The surface that the binder covered on its target, a DUF3224 domain-containing protein from Massilia glaciei, was built mostly from β-strands. It offered backbone groups for hydrogen bonding and a spread of hydrophobic side chains, interspersed with threonines and charged residues.

Target sequence: MRVSGTFTITMKPIAPAEHAGRTAIGRISLDKQYQGALSASGKGEMMTAVTDTKGSAAYVALERITGTLAGRKGSFVVQHAGTMSAAKEKLSVVIVPDSGTEQLSGISGTLAIKIDDGQHVYVFDYLLPAPH

Starting binder, an 86-residue minibinder: RRRRIRFRLELPGDLVVDIEVDYDDDDFDDSVVAVIVNRGVQVEIRIRNNEIEFTVTDGDETYDVVFVLGRGRDPFLVLVRRRRRR

In silico complex, binder last:
């Protein structure tokens, strides 16, 4: 199953960046509002590493998404892992196994994120067990 | 490809920073950055490749903020460092 929509994001620093050598590490809270087939709030934390080589950085995050997916209520957790450099980037956003609750119990899948004309856009590829 | 993103950073003391970036992910030197704040603060902006660095000075508080932009994907990421107070 594949759905798409938009989201907004607000970020807050949790702790000052660690001042250690050439690479700074910081923690940021995430607050997202998802619109569309996924109508939900996302709350989580991002740990970022930014090097003194411009554009070379990485982050990991865990985000709990709570609300409604295609008419089904519940929550689930996604794991983010992103790596960037001037030459390349990778992003993985996957559902943590067995993190689904309520009508979303047993959910698995991936989230793709893109930017389209001033909006953050998600494409959510997911599977749910057949209803009993 | 020409892209535009908006995001919000909430700093201590109820300081809200809204950032809009209009950029070409093949040529970041052609980027336009707008920073909107909810009160009078000093902002200095530097763009280097896919990285936006800015300093926000609010009275005695100084924050160094780094945004790293993805090429149409969302690992844009943020680092915030607070400088020492007097």
């Amino acid at each position: 199953m594949r759905v798409s929509g938009t989201f907004t994001i607000t970020m807050k620093p949790i702790a000052p960046a660690e001042h250690a050598g050439r690479t700074a590490i910081g923690r940021i809270s995430l607050d997202k509002q998802y619109q569309g087939a996924l109508s939900a709030s996302g709350k989580g934390e991002m740990m970022t590493a930014v090097t003194d080589t411009k554009g070379s950085a990485a982050y990991v995050a865990l985000e709990r998404i709570t609300g409604t997916l295609a008419g089904r209520k519940g929550s689930f957790v996604v794991q983010h892992a992103g790596t960037m450099s001037a030459a390349k980037e990778k992003l993985s956003v996957v559902i943590v196994p067995d993190s689904g609750t309520e009508q979303l119990s047993g959910i698995s899948g991936t989230l793709a994120i893109k930017i389209d004309d001033g909006q953050h856009v998600y494409v959510f590829d997911y599977l749910l067990p057949a209803p009993h | 490809r020409r892209r535009r993103i908006r995001f919000r950073l909430e700093l201590p003391g109820d300081l809200v920073v809204d950032i809009e970036v209009d950029y070409d992910d093949d040529d970041f030197d052609d980027s336009v950055v707008a920073v909107i704040v909810n009160r009078g603060v000093q902002v200095e902006i530097r763009i280097r490749n896919n990285e936006i660095e800015f300093t926000v000075t609010d009275g005695d508080e100084t924050y160094d903020v780094v945004f790293v932009l993805g090429r149409g994907r969302d690992p844009f990421l943020v680092l915030v460092r607070r400088r020492r107070r007097r």

The binder's first strand paired with the backbone of target I9 and M11, while its seventh lay across target residues including T48, V50 and Y59. All structures and effects described here were computed, and none was measured.

## Trial 1: L69F

Benchmarked against the starting design, L69F ranked about equally for predicted binding and was not kept. Leucine and phenylalanine both only grazed target M84, so the ring apparently found little extra surface to cover.

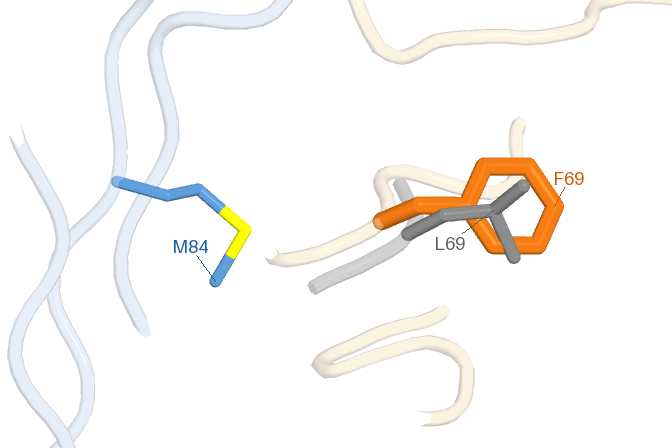
L69F beside target M84, with the old side chain in gray, the new one in orange and target residues in blue. The close-ups each come from a single predicted structure, whose polar contacts are dashed; the text follows the consensus of the predictions, so the two can differ.

## Trial 2: E10R, L11F

With E10R and L11F, the binder was predicted to underperform the working design, still the starting sequence. Binder E10 had rested against target T10 and formed a salt bridge with K12. Arginine kept only the backbone hydrogen bond to target M11, while F11 touched target P13 as leucine had. A positive charge beside K12 was a plausible liability, though neither replacement was tested alone.

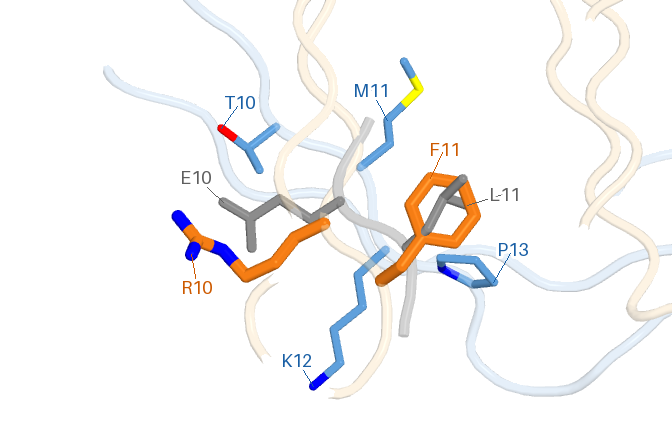
E10R and L11F with target T10, M11, K12 and P13.

## Trial 3: E10P, L11V, L77V

Combining E10P, L11V and L77V made the modelled hold on the target far looser. No reliable bound arrangement emerged, leaving only the old contacts to reason from. Proline lacks the amide hydrogen used in strand pairing, and valine may have been too short to replace L77 against target T48, A57, A58, Y59 and M84.

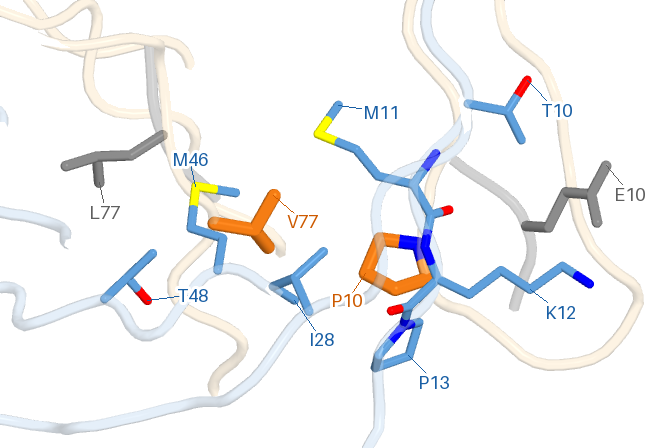
L77V and E10P, laid onto the earlier pose, with target T10 to P13, I28, M46 and T48.

## Trial 4: E10Y

E10Y was predicted to lower affinity sharply, and the binder could not be placed with confidence. This single replacement showed how sensitive the position was. Tyrosine removed the charge that complemented target K12, and its ring may have fitted poorly beside T10.

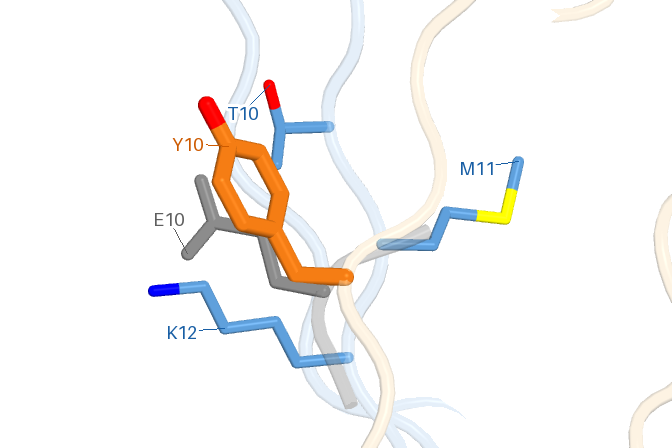
E10Y with target T10, M11 and K12.

## Trial 5: V68G, L69A, V80F

The V68G, L69A, V80F variant ranked far below the working design for predicted binding, with no dependable pose. Glycine removed a side chain that had covered target G55, A57 and M84, and phenylalanine added bulk where V80 had met target P13 and I28. Glycine and alanine could also have weakened the binder's sixth strand.

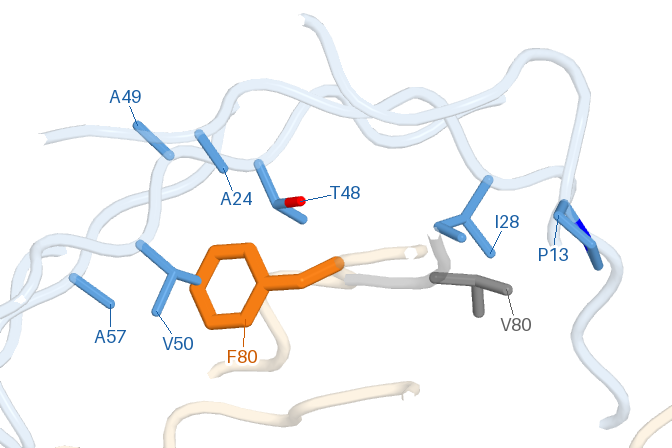
V80F, laid onto the earlier pose, with target P13, A24, I28, T48, A49, V50 and A57.

## Trial 6: F7L, E10L, L77Q

Together, F7L, E10L and L77Q fell far short of the working design in the prediction, and their placement was uncertain. The set removed a ring from against target M11, took away the acid beside target K12 and put a polar amide on a largely hydrophobic patch. Any of these could have contributed.

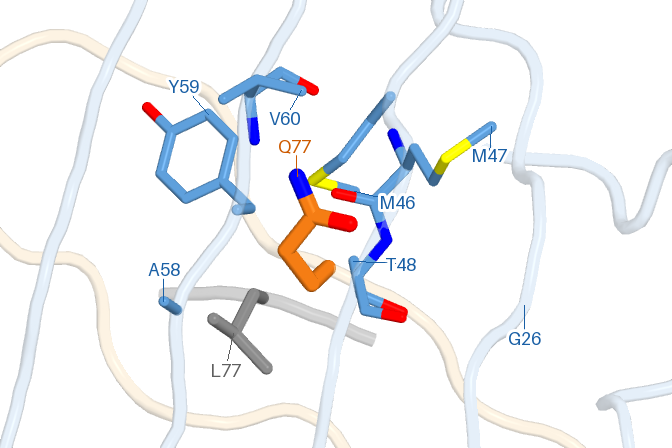
L77Q, laid onto the earlier pose, with target G26, M46, M47, T48, A58, Y59 and V60.

## Trial 7: R73K, L79Q

R73K with L79Q tightened the predicted hold, giving a new working design. Binder position 73 only skimmed the target with either side chain. Q79 retained leucine's contacts with target A17, A24 and V50, lost I25, and added hydrogen bonds to T48 and the A24 backbone. Satisfying these polar groups was the likelier source of the gain, although the pair was not separated.

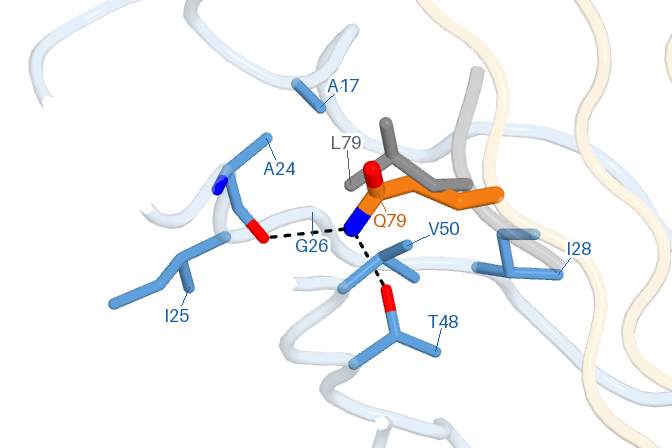
L79Q with target A17, A24, I25, G26, I28, T48 and V50.

## Trial 8: R48E, E51Q, P75L

The set R48E, E51Q and P75L was predicted to enhance affinity and was carried forward. Binder Q51 preserved glutamate's contact with target K54 and hydrogen bond to the G55 backbone. L75, like proline, lay against target M84, E89 and L91. E48 touched K54 less than arginine had, but the charge reversal may have eased repulsion.

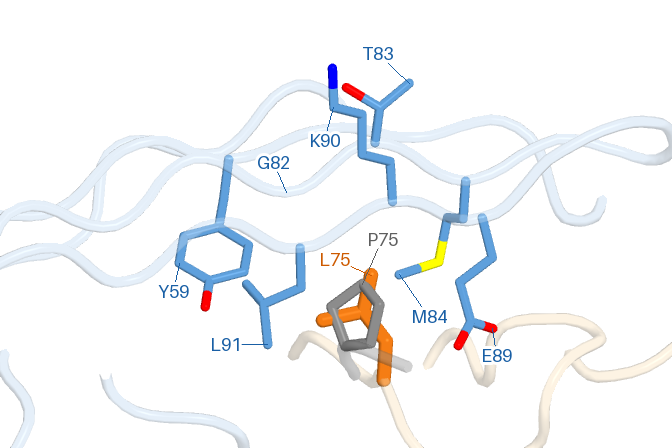
P75L with target Y59, G82, T83, M84, E89, K90 and L91.

## Trial 9: V35L

Compared with the working design, V35L ranked higher for predicted binding and was adopted. Neither side chain made steady contact with the target, although binder V68 now reached target V50. A shift in the binder's own packing was possible, but the contacts offered no direct explanation.

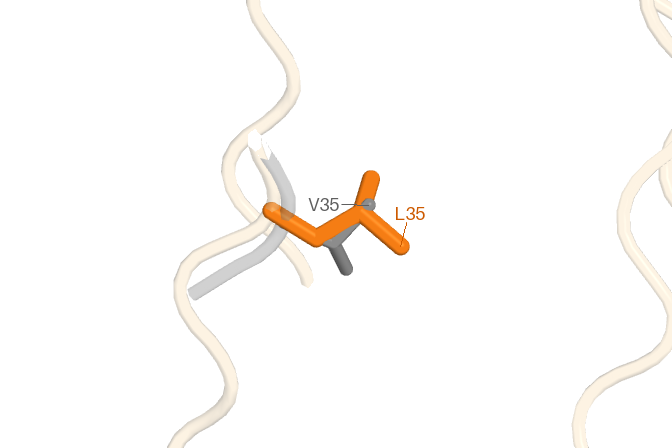
V35L, with no target residue close enough to be drawn.

## Trial 10: R8S, G72K, R81Y

R8S, G72K and R81Y together underperformed the working design in the model. Binder S8 maintained the strand pairing, K72 added packing against target E89, and Y81 spread from target H19 onto A17, E18 and A24. The contacts did not explain the decline: touching more of the target was not enough.

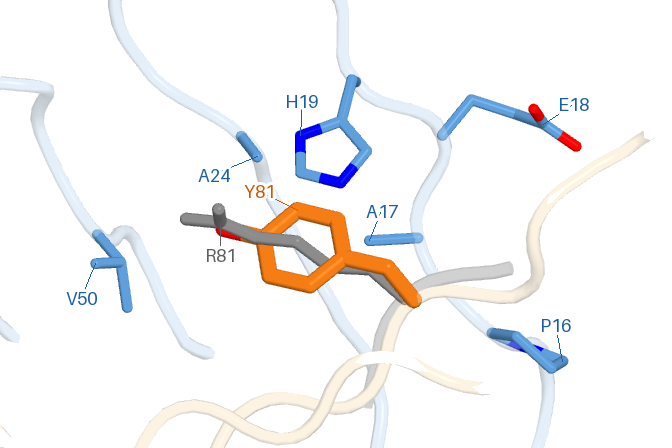
R81Y with target P16, A17, E18, H19, A24 and V50.

## Trial 11: L77I

L77I left the predicted hold neither tighter nor looser, so leucine stayed. Isoleucine covered the same target residues, A57, A58, Y59 and M84, and added T48, while binder V68 lost A57. The patch seemed to accept either shape at this size.

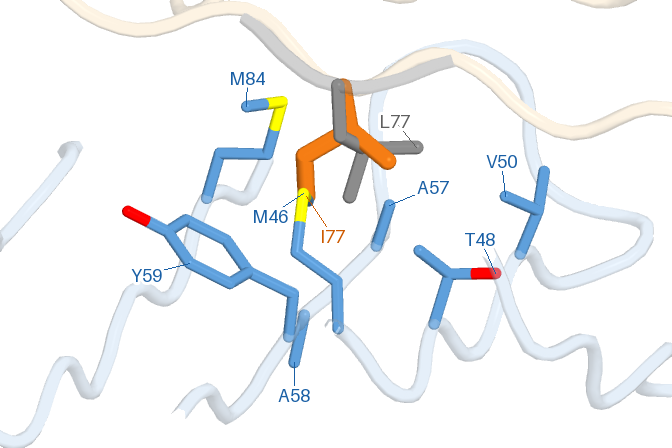
L77I with target M46, T48, V50, A57, A58, Y59 and M84.

## Trial 12: R46E, N49G, F67I

The R46E, N49G, F67I variant was computed to raise affinity and became the working design. Binder positions 46 and 67 had no lasting target contact before or after, and glycine gave up asparagine's contact with target K54. Binder R1 and R3 gained contacts with target I115 and R4 with G118, while others were lost. The benefit was probably indirect and could not be assigned to one replacement.

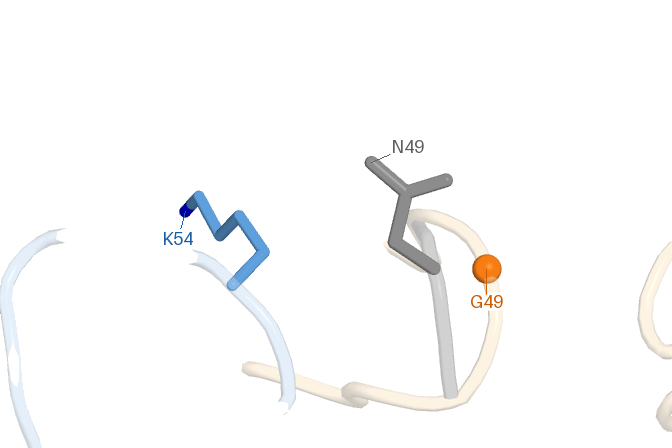
N49G with target K54.

## Trial 13: T62V, L77I

Set against the working design, T62V with L77I ranked about level for predicted binding and was not retained. Binder position 62 remained off the interface. I77 added target M84 to leucine's contacts, with no apparent benefit.

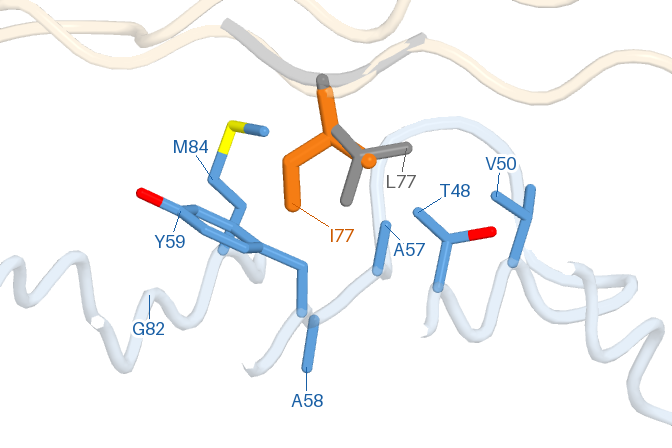
L77I with target T48, V50, A57, A58, Y59, G82 and M84.

## Trial 14: E10D, L77A, R81S

The combination of E10D, L77A and R81S was predicted to trail the working design. Aspartate kept the charge and still met target K12, but no longer reached T10. Alanine touched target T48 and left A57, A58 and Y59, while serine scarcely reached target A17. Every side chain had shortened, so lost packing was a reasonable explanation.

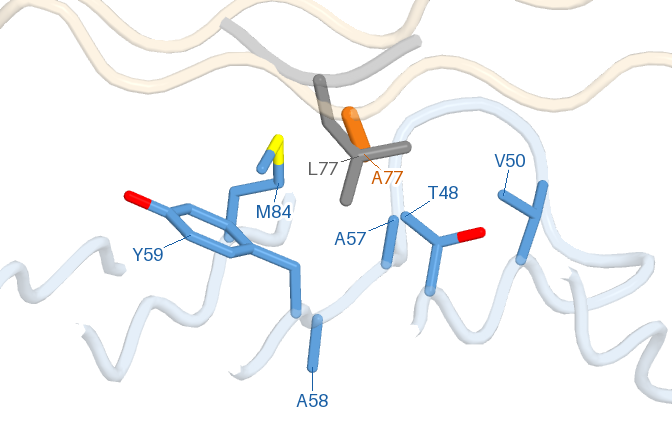
L77A with target T48, V50, A57, A58, Y59 and M84.

## Trial 15: G40D, D74G, L77I

With G40D, D74G and L77I, the modelled hold was essentially unchanged, and the working design stood. Binder position 40 stayed clear of the target, and I77 again added M84. G74 lost aspartate's packing on target K114 and I115 and its hydrogen bond to the I115 backbone, suggesting that these contacts were dispensable or offset.

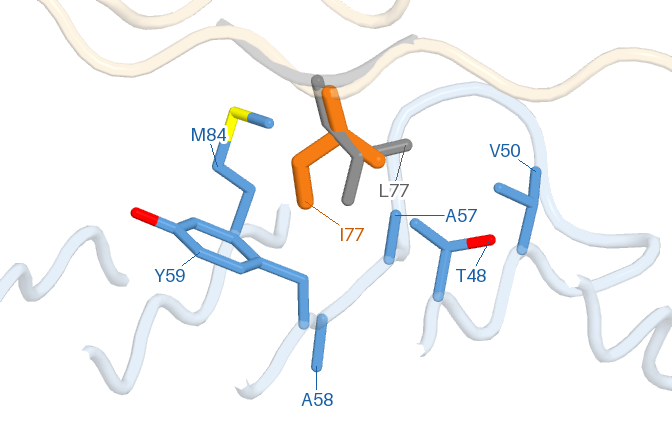
L77I with target T48, V50, A57, A58, Y59 and M84.

## Trial 16: S31T, L77I

S31T with L77I was predicted to preserve affinity and was not adopted. Neither serine nor threonine at binder position 31 engaged the target steadily, and isoleucine once more extended the contact to target M84 without an overall gain.

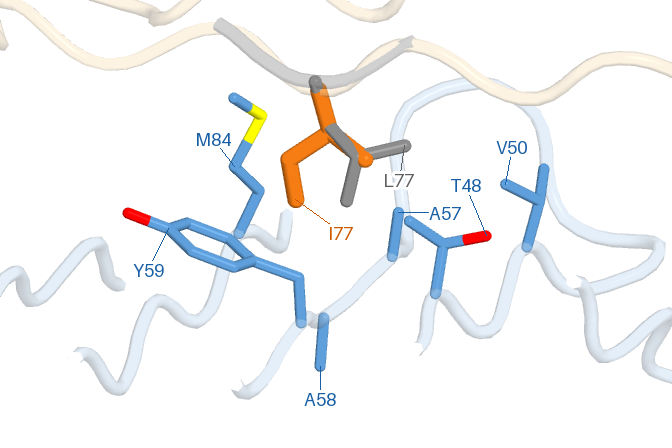
L77I with target T48, V50, A57, A58, Y59 and M84.

## The resulting design

The best design came from trial 12 and carried V35L, R46E, R48E, N49G, E51Q, F67I, R73K, P75L and L79Q. It ranked far above the start for predicted binding, with a confidently modelled interface.

Final binder: RRRRIRFRLELPGDLVVDIEVDYDDDDFDDSVVALIVNRGVQVEIEIEGNQIEFTVTDGDETYDVVIVLGRGKDLFLVQVRRRRRR

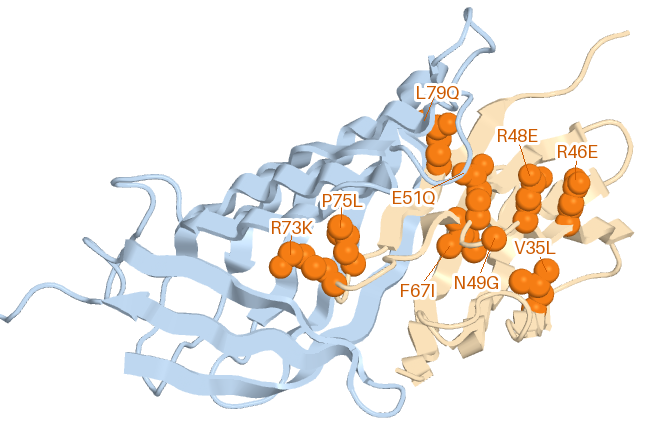
The final complex, with the target in pale blue, the binder in pale orange and side chains that differ from the start as orange spheres.

The predictions favored a binder whose R8 and E10 paired with the target backbone at I9 and M11, with hydrophobic F7, L9 and F76 around target M11. Glutamate was preferred at position 10: every variant replacing it fared worse, though only tyrosine was tested alone. Its salt bridge was absent from the final model, so its reach to target T10 and K12 may have mattered as much as its charge.

Elsewhere, the favored designs had leucine or isoleucine at binder position 77 against target A57 to Y59, valines at 68 and 80, and leucine at 75 beside target M84 and L91. They placed a hydrogen-bonding glutamine at 79 near target A24 and T48, and acidic or neutral polar side chains around target K54. On evidence mostly from combined replacements, the predictions argued against proline in the pairing strand, smaller or polar side chains at 77, and stripping position 68 while enlarging 80.